A glutamate lying beside a hydrophobic stretch of helix marks the binding site on the transcriptional activator hap3, where it pairs with arginines from a 74-residue helical minibinder.

Target sequence: MSADGLDYTNLLPIANVARIMKSALPENAKISKEAKDCVQDCVSEFISFVTGEASEQCTQEKRKTITGEDVLLALNTLGFENYAEVLKISLTKYREQQARSASMKETKQSRSEEPQ

Starting binder sequence: SFGALILALINFVLPVYEKRMAWVRRKGLPEEEQDRQERAIHARMRGLLEKIARANPDQRADAEAAIREIDAAL

The two are predicted to dock like this:
Amino acid sequence: MSADGLDYTNLLPIANVARIMKSALPENAKISKEAKDCVQDCVSEFISFVTGEASEQCTQEKRKTITGEDVLLALNTLGFENYAEVLKISLTKYREQQARSASMKETKQSRSEEPQ
Amino acid sequence: SFGALILALINFVLPVYEKRMAWVRRKGLPEEEQDRQERAIHARMRGLLEKIARANPDQRADAEAAIREIDAAL
């Protein structure tokens, strides 16, 4: 029951949830609205919990912006060490891909200038 | 499968509940404030499991078992 608040406006956007779910399923898989709603609620609750811890840490340190490292620390503090390890690996891959994309951008820029 | 996804969600909610409770309990809050936060967490996580049970009949028994587990832990 949504009594007084606009608390339901804190849910993750359903389109973002659906996009992530599709990436984990076969390309032609269909996802029901009920599945999207359930996943949305579960993930939103989890993210709120982890973000709340990270935000407390930022507030105590008088910082305004939550970083990836804050999230990793929060996951460890809250007892989600296995998730923190997986996220750390994903962050490392992301940084490597960012470096690779920057290198490819430099190479692509050089090629574009040549054919002119 | 979707059924496997829903079961995974139920099995995800339980450890989230346990860790939220452990977190509140180790904050050193006054007893009345700790009780209030524990009840709020319980109500939120119970509501989530009830929603899963209503929306997913094939996994209702698993969701209801999880509800019983968090009710007993409170």
């Amino acid at each position: 029951m949504s009594a007084d608040g606009l608390d339901y406006t804190n849910l993750l956007p359903i389109a973002n949830v659906a996009r992530i779910m599709k990436s984990a399923l076969p390309e032609n898989a269909k996802i029901s609205k009920e599945a999207k709603d359930c996943v949305q609620d579960c993930v939103s609750e989890f993210i709120s919990f982890v973000t709340g811890e990270a935000s407390e840490q930022c507030t105590q340190e008088k910082r305004k912006t939550i970083t990836g490292e804050d999230v990793l620390l929060a996951l460890n503090t809250l007892g989600f060490e296995n998730y923190a390890e997986v996220l750390k690996i994903s962050l490392t891959k992301y940084r490597e891909q960012q470096a690779r994309s920057a290198s490819m951008k430099e190479t692509k820029q050089s090629r574009s200038e040549e054919p002119q | 499968s979707f059924g496997a996804l829903i079961l995974a969600l139920i099995n995800f909610v339980l450890p989230v509940y346990e860790k939220r409770m452990a977190w509140v309990r180790r904050k050193g809050l006054p007893e009345e404030e700790q009780d209030r936060q524990e009840r709020a967490i319980h109500a939120r996580m119970r509501g989530l499991l009830e929603k899963i049970a209503r929306a997913n009949p094939d996994q209702r028994a698993d969701a209801e078992a999880a509800i019983r587990e968090i009710d007993a832990a409170l």

This glutamate, target E45, forms salt bridges with binder R20 in helix 1 and R44 in helix 2. Helix 1 also covers target C38, V39, C42, F46 and F49 and reaches the loop carrying G79 and F80. All structures and effects described here are predictions from a structural model, plausible but not verified by experiment. Swaps always refer to binder residues, and each variant is built on and compared with the working design, the best one up to that point.

## Variant 1: V16->L, K19->W

Both swaps lie in helix 1. Binder V16 rests against target F80, while K19 contacts target G79 and F80 and hydrogen-bonds to the G79 backbone. The variant underperforms in silico and is set aside. It cannot be placed reliably on the target, so contacts offer no explanation.

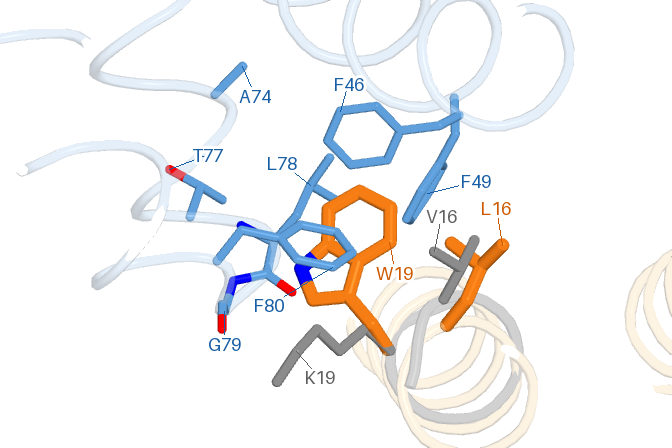
V16->L and K19->W laid onto the earlier pose near target F49, G79 and F80, with old side chains gray, new ones orange and target residues blue. Here and below, any dashes link polar atoms that lie close in one sampled model; only those that persist from model to model count as bonds in the text.

## Variant 2: R44->G

This swap removes the helix 2 side chain that lies against target E45 and forms a salt bridge with it. Predicted affinity is lower, and R44 stays. No dependable bound structure emerges, but the lost charge pair and glycine's tendency to loosen helices are both plausible causes.

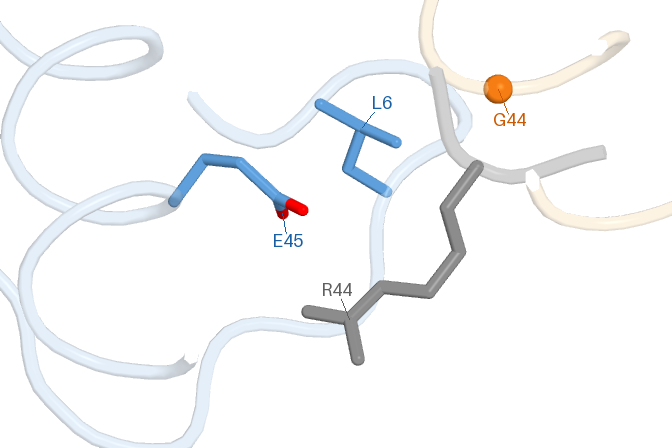
R44->G beside target L6 and E45.

## Variant 3: K19->L, R20->V

Adjacent basic residues in helix 1 become hydrophobic. Binder K19 meets the target loop at G79 and F80, and binder R20 pairs with target E45 while leaning on F49. Together the swaps are predicted to impair binding, so neither is kept. The binding geometry is uncertain, although neither replacement could supply the original polar interactions.

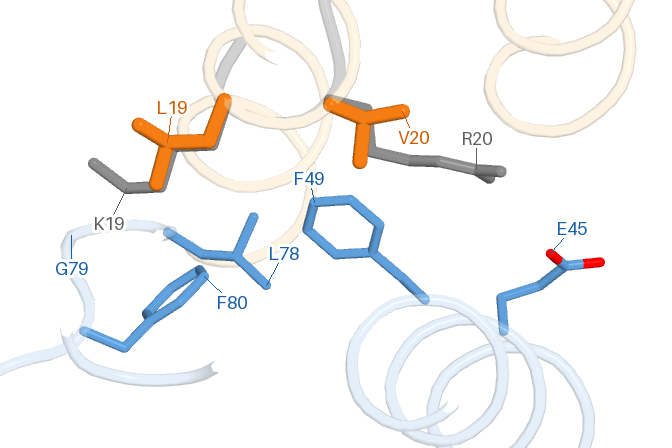
K19->L and R20->V near target E45, F49, G79 and F80.

## Variant 4: I6->M, K51->E

Binder I6, in helix 1, has no consistent partner, whereas K51, in helix 2, forms a salt bridge with target D41. The pair of swaps is predicted to be beneficial and enters the working design.

M6 grazes target A35 and V39, and E51 lies against target C38, with its negative charge close to that of D41. Binder V13 gains contact with target C42, while binder W23 loses target E56. Better packing may outweigh the repulsion, but this variant does not separate the swaps.

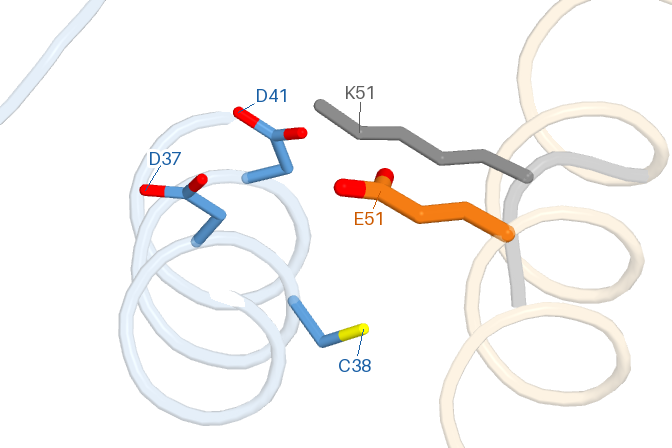
K51->E beside target D37, C38 and D41.

## Variant 5: F2->L

At the start of helix 1, the ring of binder F2 sits against target A35. With leucine in its place, predicted affinity is much higher, and the swap is carried forward.

L2 only brushes target M21, L25, K30, I31 and A35, but binder M6 now reaches target C38. Removing the bulky ring may let this end of the helix settle more comfortably.

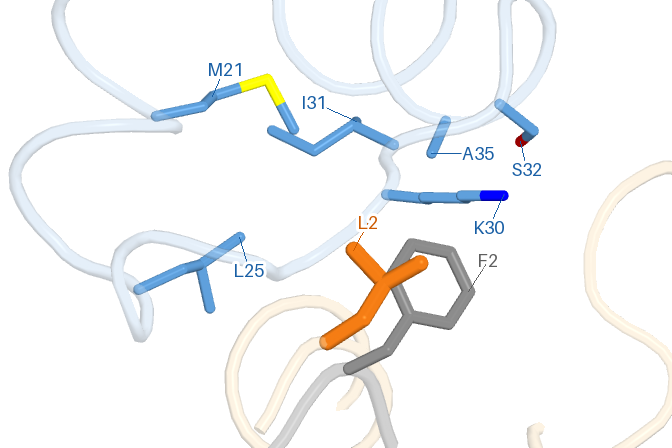
F2->L among target M21, L25, K30, I31 and A35.

## Variant 6: L5->F, R26->K

These swaps fall near opposite ends of helix 1, where L5 contacts target M21 and L25, and R26 hydrogen-bonds to the backbone of target T77. The combination is predicted to be harmful and is dropped.

F5 keeps target M21 but trades L25 for V39, and K26 finds no lasting partner. Either loss could account for the result, which comes despite binder K19 regaining its hydrogen bond to target G79.

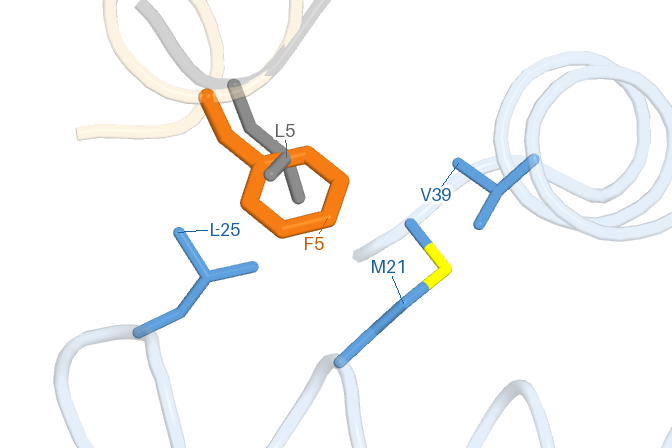
L5->F near target M21, L25 and V39.

## Variant 7: P15->L, W23->H

Binder P15 sits midway along helix 1 without a stable target contact. Farther along, W23 touches target F49 and L78 and hydrogen-bonds to E53. This variant outperforms the working design in silico and replaces it.

L15 now rests on target F80, and H23 retains target F49 and L78 without the hydrogen bond. The salt bridge from binder K27 to target E56 also disappears. Replacing a helix-disrupting proline while adding hydrophobic contact is a plausible benefit, though neither swap is tested alone.

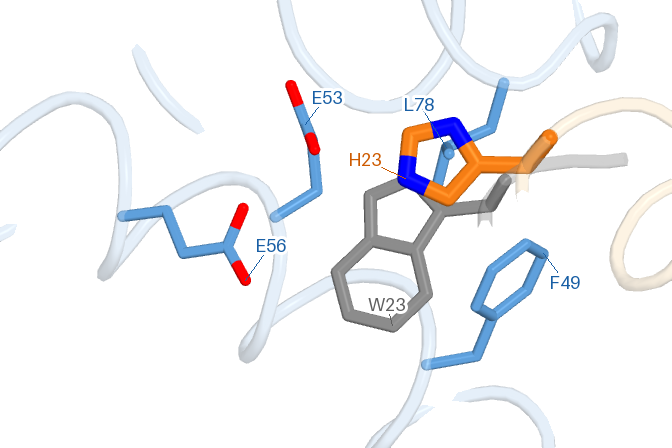
W23->H beside target F49, E53, E56 and L78.

## Variant 8: H23->N

Asparagine replaces the histidine lying against target F49 and L78. The swap is predicted to be neutral, and H23 remains. N23 keeps the same partners, while binder K27 recovers its salt bridge to target E56 and binder V16 loses target F80. An aromatic ring appears unnecessary at this position.

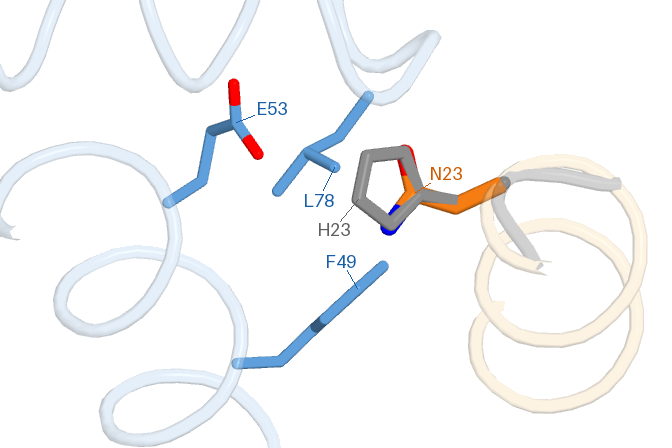
H23->N near target F49, E53 and L78.

## Variant 9: M6->L, F12->P

In helix 1, M6 contacts target A35 and C38, and F12 meets the rings of target F46 and Y83. Swapping both is predicted to be strongly deleterious, and the working design is unchanged.

L6 merely skims target A35, C38 and V39, as P12 does F80 and Y83. Binder L9 loses target C38, and binder K19 no longer lies against the target loop. Proline probably distorts the helix as well as removing aromatic packing, but M6->L may contribute.

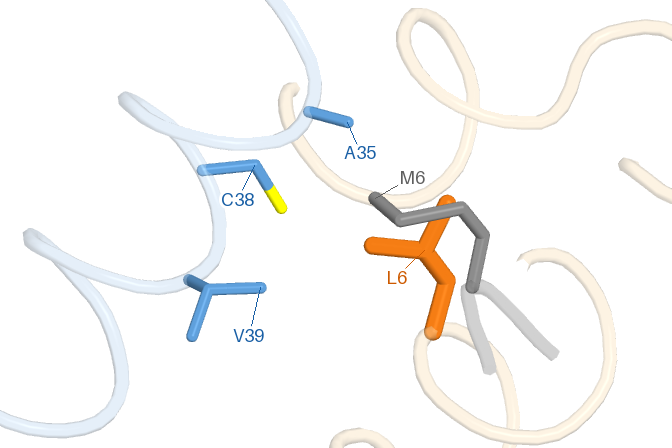
M6->L beside target A35, C38 and V39.

## Variant 10: K19->D, R44->H

Binder K19 holds the target loop through the G79 backbone, and binder R44 pairs with target E45. Predicted affinity is far lower after these swaps, and both are discarded.

The binder shifts on the target. D19 contacts target F49 instead of the loop, while H44 touches target Y8 and offers E45 a hydrogen bond in place of the salt bridge. Binder L9, F12 and V13 lose target C38, Y83 and C42, respectively, suggesting that the basic residues help align the hydrophobic face.

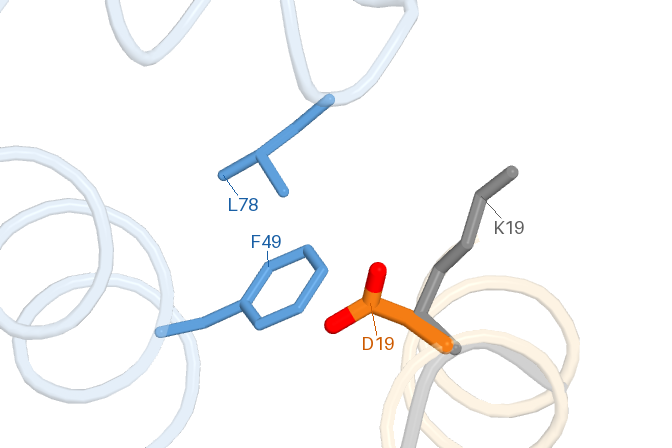
K19->D near target F49 and L78, with the old binder laid onto the new pose.

## Variant 11: S1->W, I52->L

The binder's terminal S1 lightly touches target L25, and I52 in helix 2 rests on target C38. The variant underperforms by a wide margin in silico and is not retained.

W1 spreads over target L25, K30 and I31, and L52 keeps target C38, but binder L5 loses target M21. The large ring may gain its contacts by displacing the start of helix 1, although an effect of I52->L cannot be excluded.

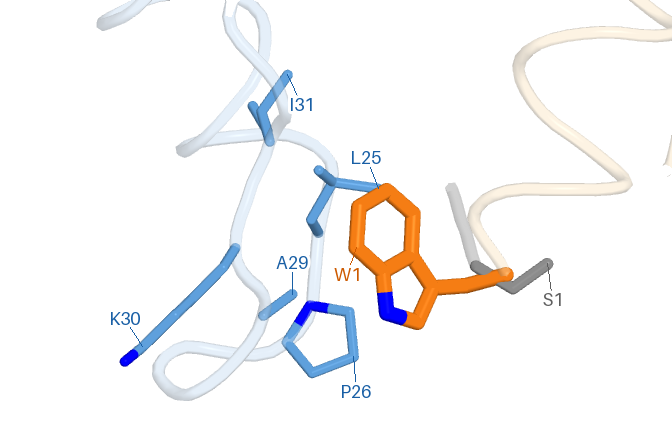
S1->W among target L25, P26, A29, K30 and I31.

## Variant 12: L2->D, L48->K

Binder L2 makes glancing contact with target L25, K30 and A35, while L48 in helix 2 lies across target D41, C42 and E45. Introducing both charges is predicted to be harmless but brings no gain, so the leucines stay.

D2 remains loosely engaged. K48 preserves the packing and adds salt bridges to target D41 and E45, while binder E51 loses contact with target C38 and D41. Gains and losses may cancel, or both positions may simply be tolerant.

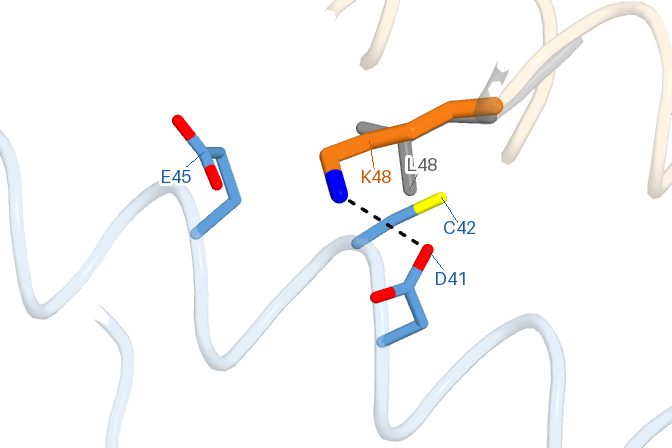
L48->K beside target D41, C42 and E45.

## Variant 13: F12->M

A flexible side chain replaces the helix 1 ring that contacts target F46 and Y83. This single swap is predicted to impair binding severely, and F12 is kept.

M12 reaches target C42 and F46 but not Y83. Binder V16, R26 and E51 also lose target F80, T77 and C38, respectively. Hydrophobicity alone seems insufficient here: a rigid ring probably fits the target's aromatic patch better, consistent with the earlier proline variant.

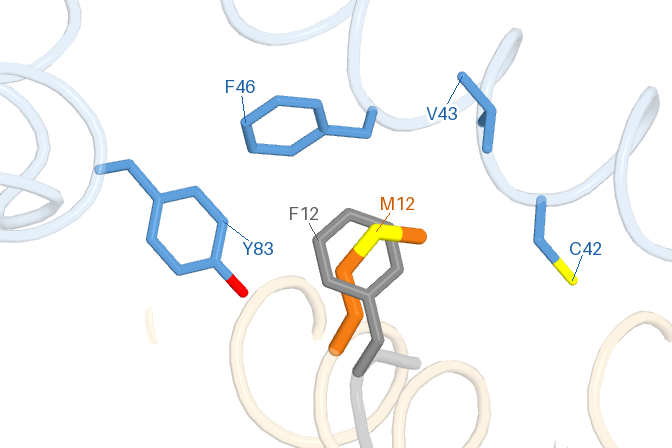
F12->M among target C42, V43, F46 and Y83.

## Variant 14: K19->L

This time the only residue changed is K19, which lies along target G79 and F80 and hydrogen-bonds to the loop backbone. Predicted affinity is lower, so lysine stays. L19 preserves the packing but cannot form the hydrogen bond, which points to a role for lysine's charged amino group.

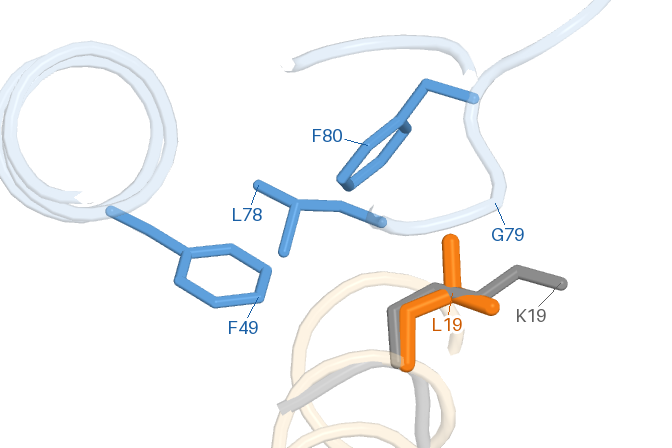
K19->L near target F49, L78, G79 and F80.

## Variant 15: K19->E, E51->K

Charges are reversed at binder K19, the partner of target G79 and F80, and at binder E51, which touches target C38 and D41. The combination is predicted to be deleterious and is not adopted.

E19 stays against the loop without the hydrogen bond. K51 contacts target D37, C38 and D41 and restores the D41 salt bridge. That pairing apparently cannot offset the change at position 19, the likelier cause given the result for K19->L.

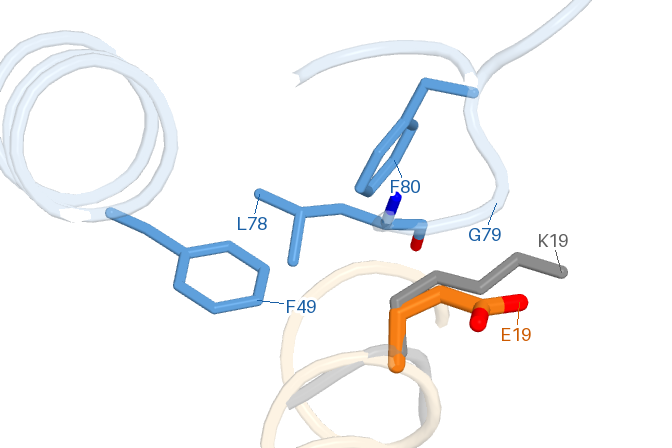
K19->E near target F49, L78, G79 and F80.

## Variant 16: S1->Y

Tyrosine replaces the small terminal serine that just reaches target L25. The swap is predicted to be very harmful, and S1 is retained. Y1 only grazes target L25 and P26, so the contacts do not explain the size of the effect. Together with the tryptophan variant, it suggests that bulky aromatics suit this terminus poorly.

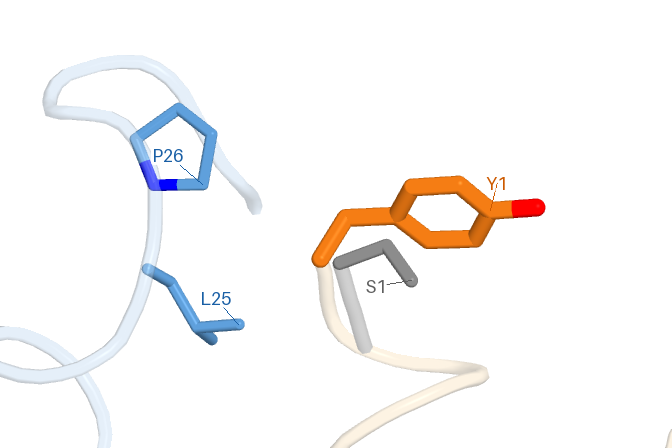
S1->Y beside target L25 and P26.

## The resulting design

The best design overall is variant 7, which carries F2->L, I6->M, P15->L, W23->H and K51->E. Its predicted affinity is much higher than that of the start, and its interface is modelled with confidence.

Final binder sequence: SLGALMLALINFVLLVYEKRMAHVRRKGLPEEEQDRQERAIHARMRGLLEEIARANPDQRADAEAAIREIDAAL

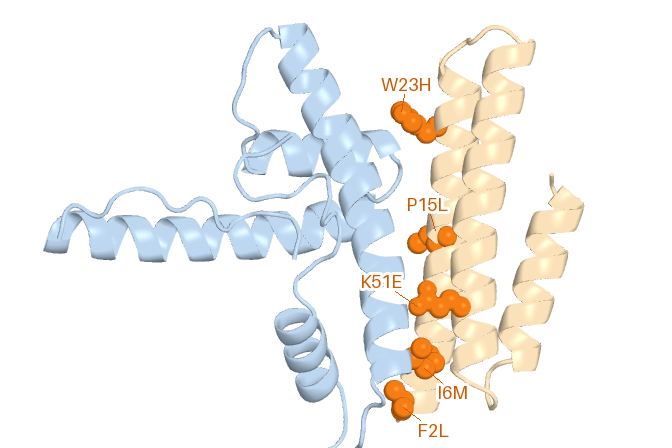
The whole final complex, with the target pale blue, the binder pale orange and side chains that differ from the start as orange spheres.

The predictions favor a helix with a continuous hydrophobic face. Binder L5, M6, L9 and V13 cover target M21, L25, A35, C38, V39 and C42, while binder L15 and V16 meet target F80. At the center, binder position 12 favors an aromatic ring against target F46 and Y83.

Long basic side chains are favored beside this face: binder K19 for the target G79 backbone and binder R44 for target E45. Binder R20 and R26 probably help too, though they are changed only alongside other swaps. Binder position 23 accepts a smaller polar residue, positions 2 and 48 tolerate the charges tried together, and position 51 does not appear to need a salt bridge.

The predictions disfavor bulky aromatics at binder positions 1 and 2, loss of the ring at 12, and neutral or acidic replacements for the basic residues at 19 and 44.